Nanobody mutations against an ACB domain-containing protein

The target, a eukaryotic ACB domain-containing protein: MPSAAFETAAAEVKKFKTTPNNDELLKLYGLFKQAKEGDSKNDKPSVFDPRARAKWQHWEDLKGTLPAEAETQYIALVEELKPKYT

The starting nanobody: QVQLVESGGGLVQPGGSLRLSCAASGFNFSMYTMAWFRQAPGKEREGVSWLKSIDGSTTYVDSVKDRFTISRHNANNTVYLQMNMLKPEDTAIYYCAAILFLYDPDREEEYDYWGQGTQVTVSS

Predicted complex (target, then binder):
Amino acid sequence: MPSAAFETAAAEVKKFKTTPNNDELLKLYGLFKQAKEGDSKNDKPSVFDPRARAKWQHWEDLKGTLPAEAETQYIALVEELKPKYT
Amino acid sequence: QVQLVESGGGLVQPGGSLRLSCAASGFNFSMYTMAWFRQAPGKEREGVSWLKSIDGSTTYVDSVKDRFTISRHNANNTVYLQMNMLKPEDTAIYYCAAILFLYDPDREEEYDYWGQGTQVTVSS
């Protein structure tokens, strides 16, 4: 079960008034998924679908990262982004 | 003052078509996966179609695959559901819903915003 601190950080993303850039969104996504689900089991998407490929890569790059460590990194990233987007 | 307002429902004969609209306001639309759910009389509400914000992908429940198409218009923050080849079993109240891009869109309890629904009736 994810920690209360992690859930609070996830809720803070809903308060962003403007949208983070694509790299920031993908980092948030990858860390969130690694924290909640662990290593990705998805196949590499087609080179002809670059958005799906980038999404996959950001989670895949975290393979082997413990869920608790991914939570810590996710929380830190949210704290870094809050001043820019709230 | 978040709003999701569905429209476009109605009565249609089997084989007919309808296009549902969901006008969104009051939240950061681009960070949300948009979805259509439906609830037939006496049945549990079920997901129908999803349009994920992070990668633009669309998915459909098997019973509507190749008949329904979800799309969005960025200029007016509107999501559409084009429903073709309608069948009596498609009769339901259809709901627009929004969930943050981080969450699993299959988890109904994680949706932040819901519309009030629009009735679709397919009568033979």

The site was largely helical. It included the target's nonpolar Val13, Leu25, Leu28 and Phe32, a loop around Thr19, and the basic Lys14, Lys36, Arg51 and Lys55. Nothing here was measured: all structures and outcomes were predictions. Numbering is sequential along each chain, with no antibody scheme. Each step mutated the incumbent, the best design so far, and was compared with it.

The first step put tyrosine in place of Phe101 and arginine in place of Tyr103, both in the binder's CDR3. Phe101 had rested against the target's Leu25, Leu28 and Tyr29, and Tyr103 against Phe32. The bottom line was much poorer predicted binding. The pose shifted, and Tyr101 left Leu28 and Tyr29 while hydrogen-bonding to Arg51. Arg103 kept Phe32. The mutations' separate effects were unclear.

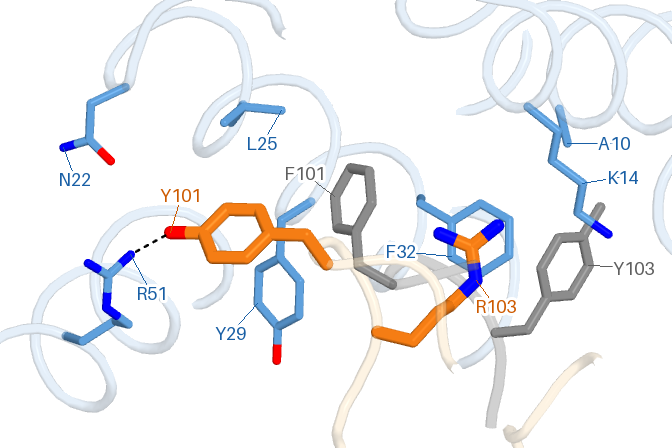
Tyr101 and Arg103 with target Leu25, Tyr29, Phe32 and Arg51; old side chains are gray, new ones orange and target residues blue. These views use one predicted model apiece and draw its polar contacts as dashes; the text follows the consensus of the predictions, so the two can differ.

Next came arginine in place of Tyr103 alone, changing the binder's contact with target Phe32. Carrying it, the modelled complex appeared far less stable. Arg103 formed a salt bridge with Glu7 but lay near Lys36, and repulsion probably contributed.

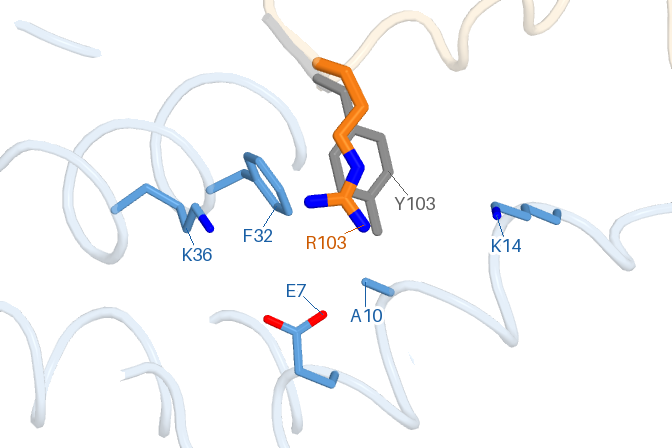
Arginine in place of Tyr103, with target Glu7, Phe32 and Lys36.

In CDR2, glutamate went in place of Asp55, which had touched the target's Arg51 and formed a salt bridge with Lys55. Following this mutation, predicted binding improved, making a new incumbent. Glu55 kept the bridge and met Ala52, while the binder's Glu110 paired with Lys36. The extra methylene may have placed the charge more comfortably.

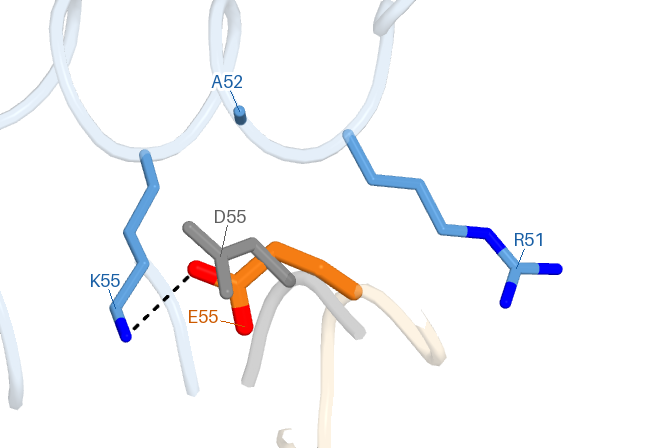
Glutamate in place of Asp55, with target Arg51, Ala52 and Lys55.

Phenylalanine was tried in place of CDR3's Leu100, which had lain against the target's Val13 and Lys14. The bottom line was essentially unaffected predicted binding, so leucine stayed. The ring kept both partners, but the neighbouring Phe101 lost target Leu28, perhaps offsetting any gain.

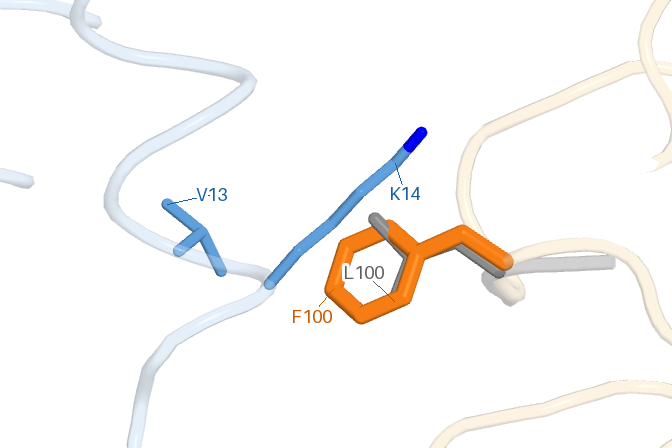
Phenylalanine in place of Leu100, with target Val13 and Lys14.

In CDR1, phenylalanine went in place of Met31, which had nestled against the target's Phe16, Thr19 and Pro20. With it, the computed complex appeared much less stable. The ring added Leu25, but the binder's Ile54 lost that residue and Asn28 lost a hydrogen bond to the Phe16 backbone. A rigid ring probably fitted less well than flexible methionine.

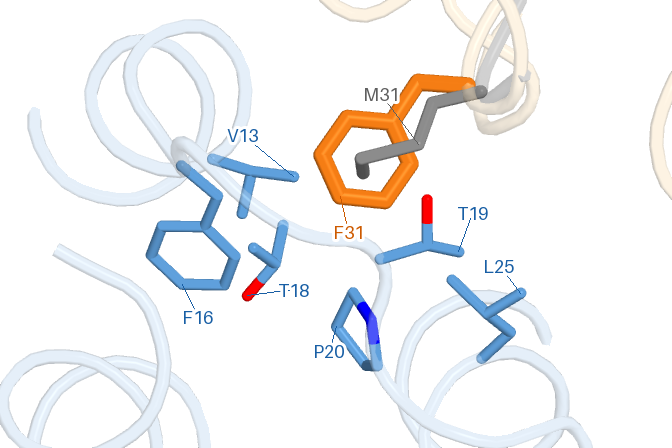
Phenylalanine in place of Met31, with target Phe16, Thr19, Pro20 and Leu25.

The next step paired threonine in place of CDR2's Ser57, which had grazed target Asp49, with arginine in place of Tyr103, beside Phe32. After these mutations, predicted binding was impaired. Thr57 remained peripheral and Arg103 again sat near Lys36, a plausible cause that this pairing could not establish.

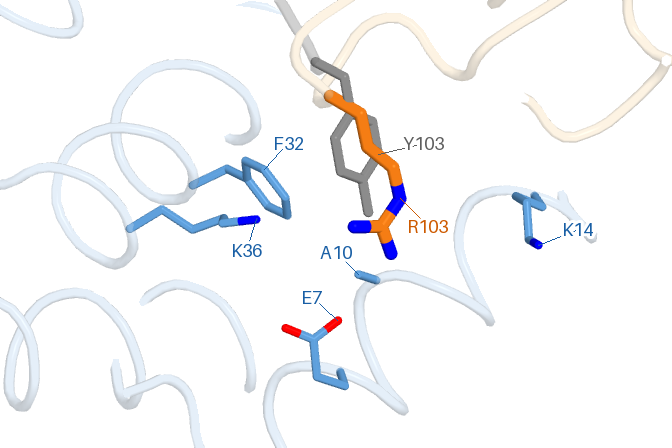
Arginine in place of Tyr103, with target Lys14, Phe32 and Lys36.

Histidine went in place of CDR1's Tyr32, which had only brushed the target's Lys14. The upshot was about the same predicted binding, and the incumbent stood. His32 made no lasting target contact, suggesting that this position contributed little.

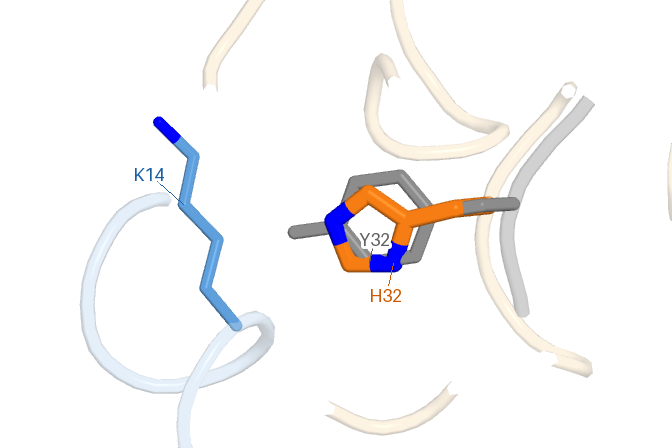
Histidine in place of Tyr32, with target Lys14.

Glutamate was then put in place of CDR3's Leu102, which had sat among the target's Leu28, Tyr29, Phe32 and Tyr74. Carrying it, the modelled complex looked far less stable. Glu102 abandoned that cluster for a salt bridge with Lys55, and the binder's Glu110 lost its bridge to Lys36. Burying a carboxylate among those hydrophobic side chains was probably too costly.

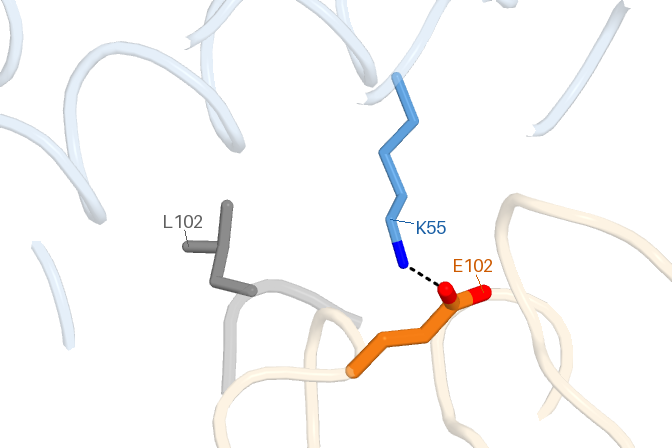
Glutamate in place of Leu102, with target Lys55 and the old binder laid onto the new pose.

Arginine in place of Tyr103, the binder residue against target Phe32, returned alone, now alongside Glu55. Following it, computed binding was impaired. Arg103 kept Phe32 but approached Lys14, against which the binder's Asp112 no longer packed. Repulsion again seemed likely, and the earlier pairing's loss needed no contribution from Thr57 to explain it.

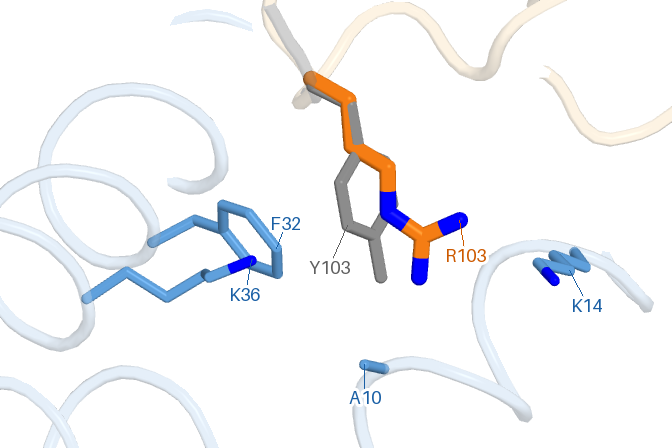
Arginine in place of Tyr103, with target Ala10, Lys14, Phe32 and Lys36.

Another step combined tyrosine in place of CDR2's Ile54, which had touched target Leu25, with glutamine in place of Leu102, in the cluster around Phe32. The bottom line was improved predicted binding, and both were carried forward. Tyr54 spread across Leu25, Leu26, Arg51 and Lys55, with a backbone hydrogen bond to Arg51. Gln102 gave up Leu28 and Tyr29 but kept Phe32 and hydrogen-bonded to Tyr74. Broader packing or the neutral amide's bond could have helped; neither mutation was tested alone.

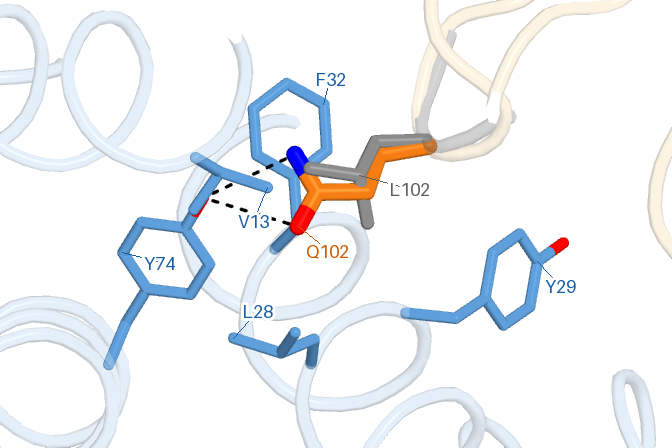
Glutamine in place of Leu102, with target Leu28, Tyr29, Phe32 and Tyr74.

Leucine went in place of the binder's Glu55, which had touched the target's Arg51 and Ala52 and paired with Lys55. With leucine, the predicted complex appeared less stable. Leu55 only leaned against Lys55, and the missing salt bridge probably mattered.

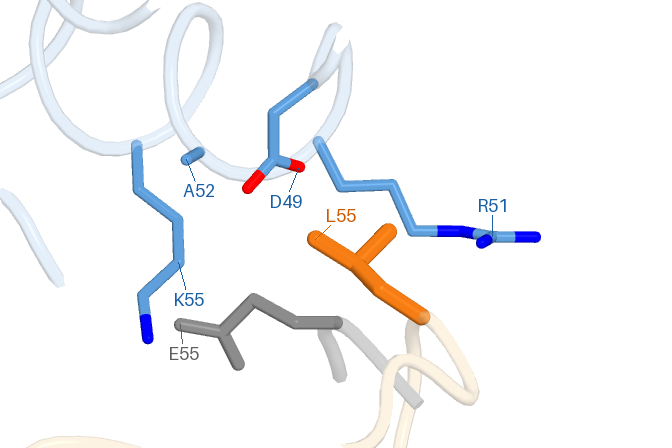
Leucine in place of Glu55, with target Arg51, Ala52 and Lys55.

Histidine was tried in place of the binder's Met31, still against the target's Phe16, Thr19 and Pro20. Following this mutation, modelled binding was severely impaired. His31 kept Thr19 and Pro20 but lost Phe16. As with phenylalanine, a ring seemed unable to copy methionine's fit.

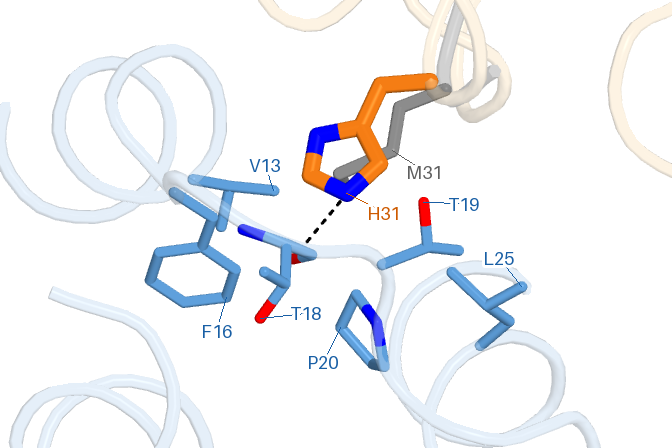
Histidine in place of Met31, with target Phe16, Thr19 and Pro20.

Glutamate went in place of the binder's Leu100, next to target Val13 and Lys14. The upshot was far poorer predicted binding. No reliable pose emerged, so contacts could not explain it. Possibly this spot needed nonpolar cover more than a charge partner for the lysine.

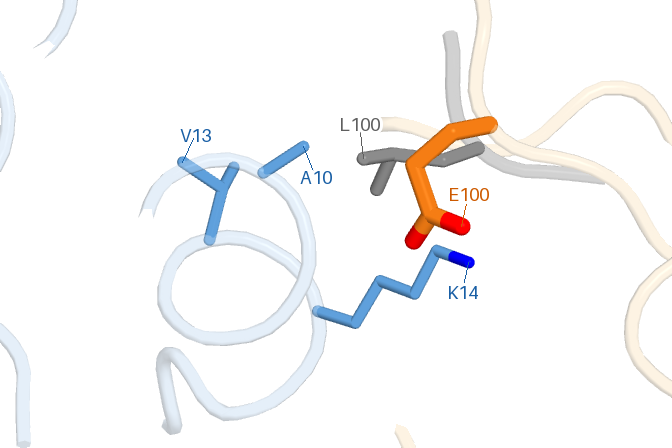
Glutamate in place of Leu100, laid onto the earlier design's pose, with target Ala10, Val13 and Lys14.

Glutamate was also tried in place of CDR3's Asp112, the salt-bridge partner of target Lys14. Carrying it, the computed complex appeared about as stable as the incumbent, which was retained. The bridge survived, suggesting that the flexible lysine accommodated either length.

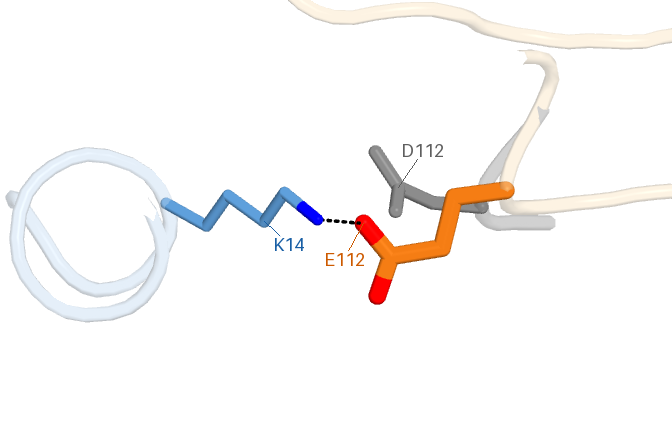
Glutamate in place of Asp112, with target Lys14.

Phenylalanine in place of Leu100, the binder's contact with target Val13 and Lys14, was revisited with Tyr54 and Gln102 present. After the mutation, predicted binding improved, and this design became the incumbent. Phe100 touched the same partners, so its contacts did not explain the gain. This time Phe101 held on to target Leu28, and the altered surroundings may have accommodated the ring better.

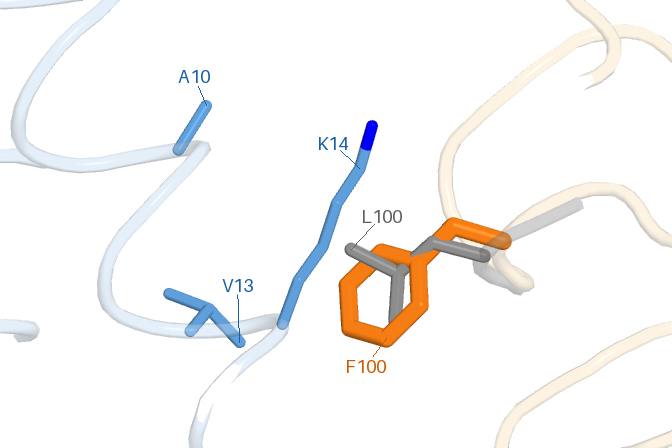
Phenylalanine in place of Leu100, with target Ala10, Val13 and Lys14.

Glutamine went in place of the binder's Tyr103, by then touching target Lys14 and Phe32. The bottom line was roughly unchanged predicted binding, and tyrosine stayed. Gln103 kept Phe32 and hydrogen-bonded to Lys14. A ring thus seemed dispensable, pointing to charge as arginine's likely problem.

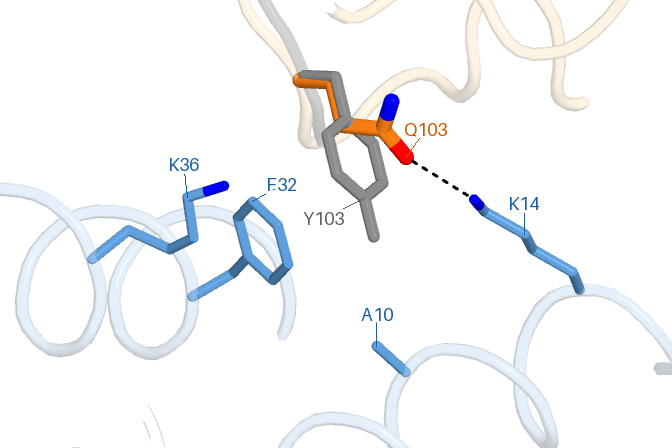
Glutamine in place of Tyr103, with target Lys14 and Phe32.

Aspartate was put back in place of the binder's Glu55, which had met target Ala52 and paired with Lys55. Carrying it, the modelled complex appeared far less stable. Asp55 touched only Arg51, without the bridge, and the neighbouring Tyr54 lost the target's Asn22 and Arg51. Aspartate had reached Lys55 in the starting design but was apparently too short in this setting.

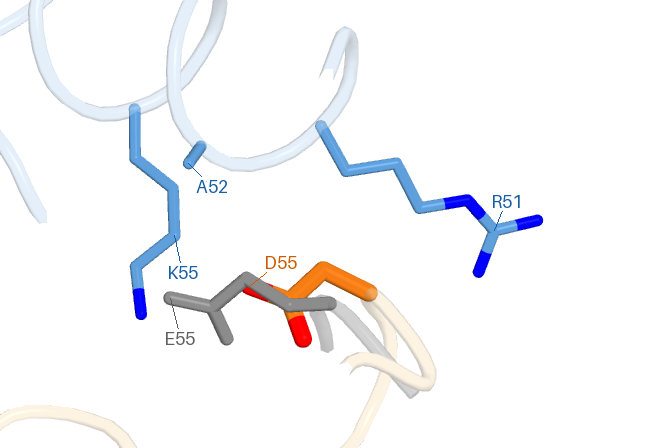
Aspartate in place of Glu55, with target Arg51, Ala52 and Lys55.

The best design overall carried Tyr54, Glu55, Phe100 and Gln102. Its interface was modelled with confidence, and it was predicted to bind far better than the start.

Its sequence: QVQLVESGGGLVQPGGSLRLSCAASGFNFSMYTMAWFRQAPGKEREGVSWLKSYEGSTTYVDSVKDRFTISRHNANNTVYLQMNMLKPEDTAIYYCAAIFFQYDPDREEEYDYWGQGTQVTVSS

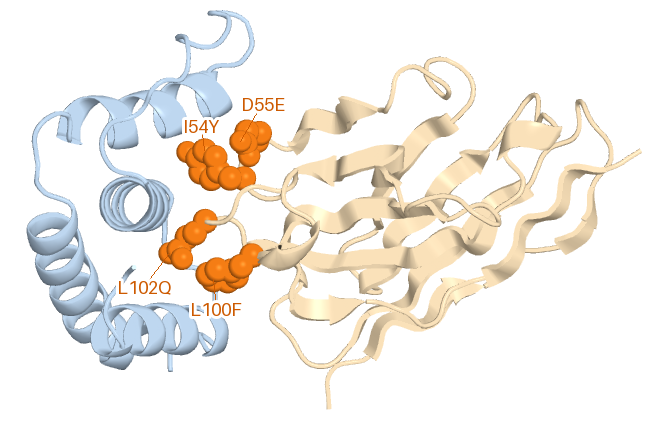
The final complex, target pale blue and binder pale orange, with side chains that differ from the start as orange spheres.

The predictions favored hydrophobic packing in the middle of the site and acidic partners for the surrounding lysines. In CDR3, that meant a nonpolar residue at 100 over the target's Val13 and Lys14, with phenylalanine preferred only in the later background. Phe101, never mutated alone, covered Leu25, Leu28 and Tyr29. Positions 102 and 103, against target Phe32, did best uncharged: leucine or glutamine at 102, and tyrosine or glutamine at 103. Either acid at 112 served target Lys14, while the untested Glu110 met Lys36.

In CDR2, the predictions favored glutamate at 55 for its charge and reach toward target Lys55, and Tyr54 over Leu25 and Leu26, though only as tested with Gln102. In CDR1, they favored flexible Met31 against the target's loop, where the unmutated Asn28 and Ser30 hydrogen-bonded to Thr19. They argued against phenylalanine or histidine at 31, leucine or aspartate at 55, glutamate at 100 or 102, and arginine at 103.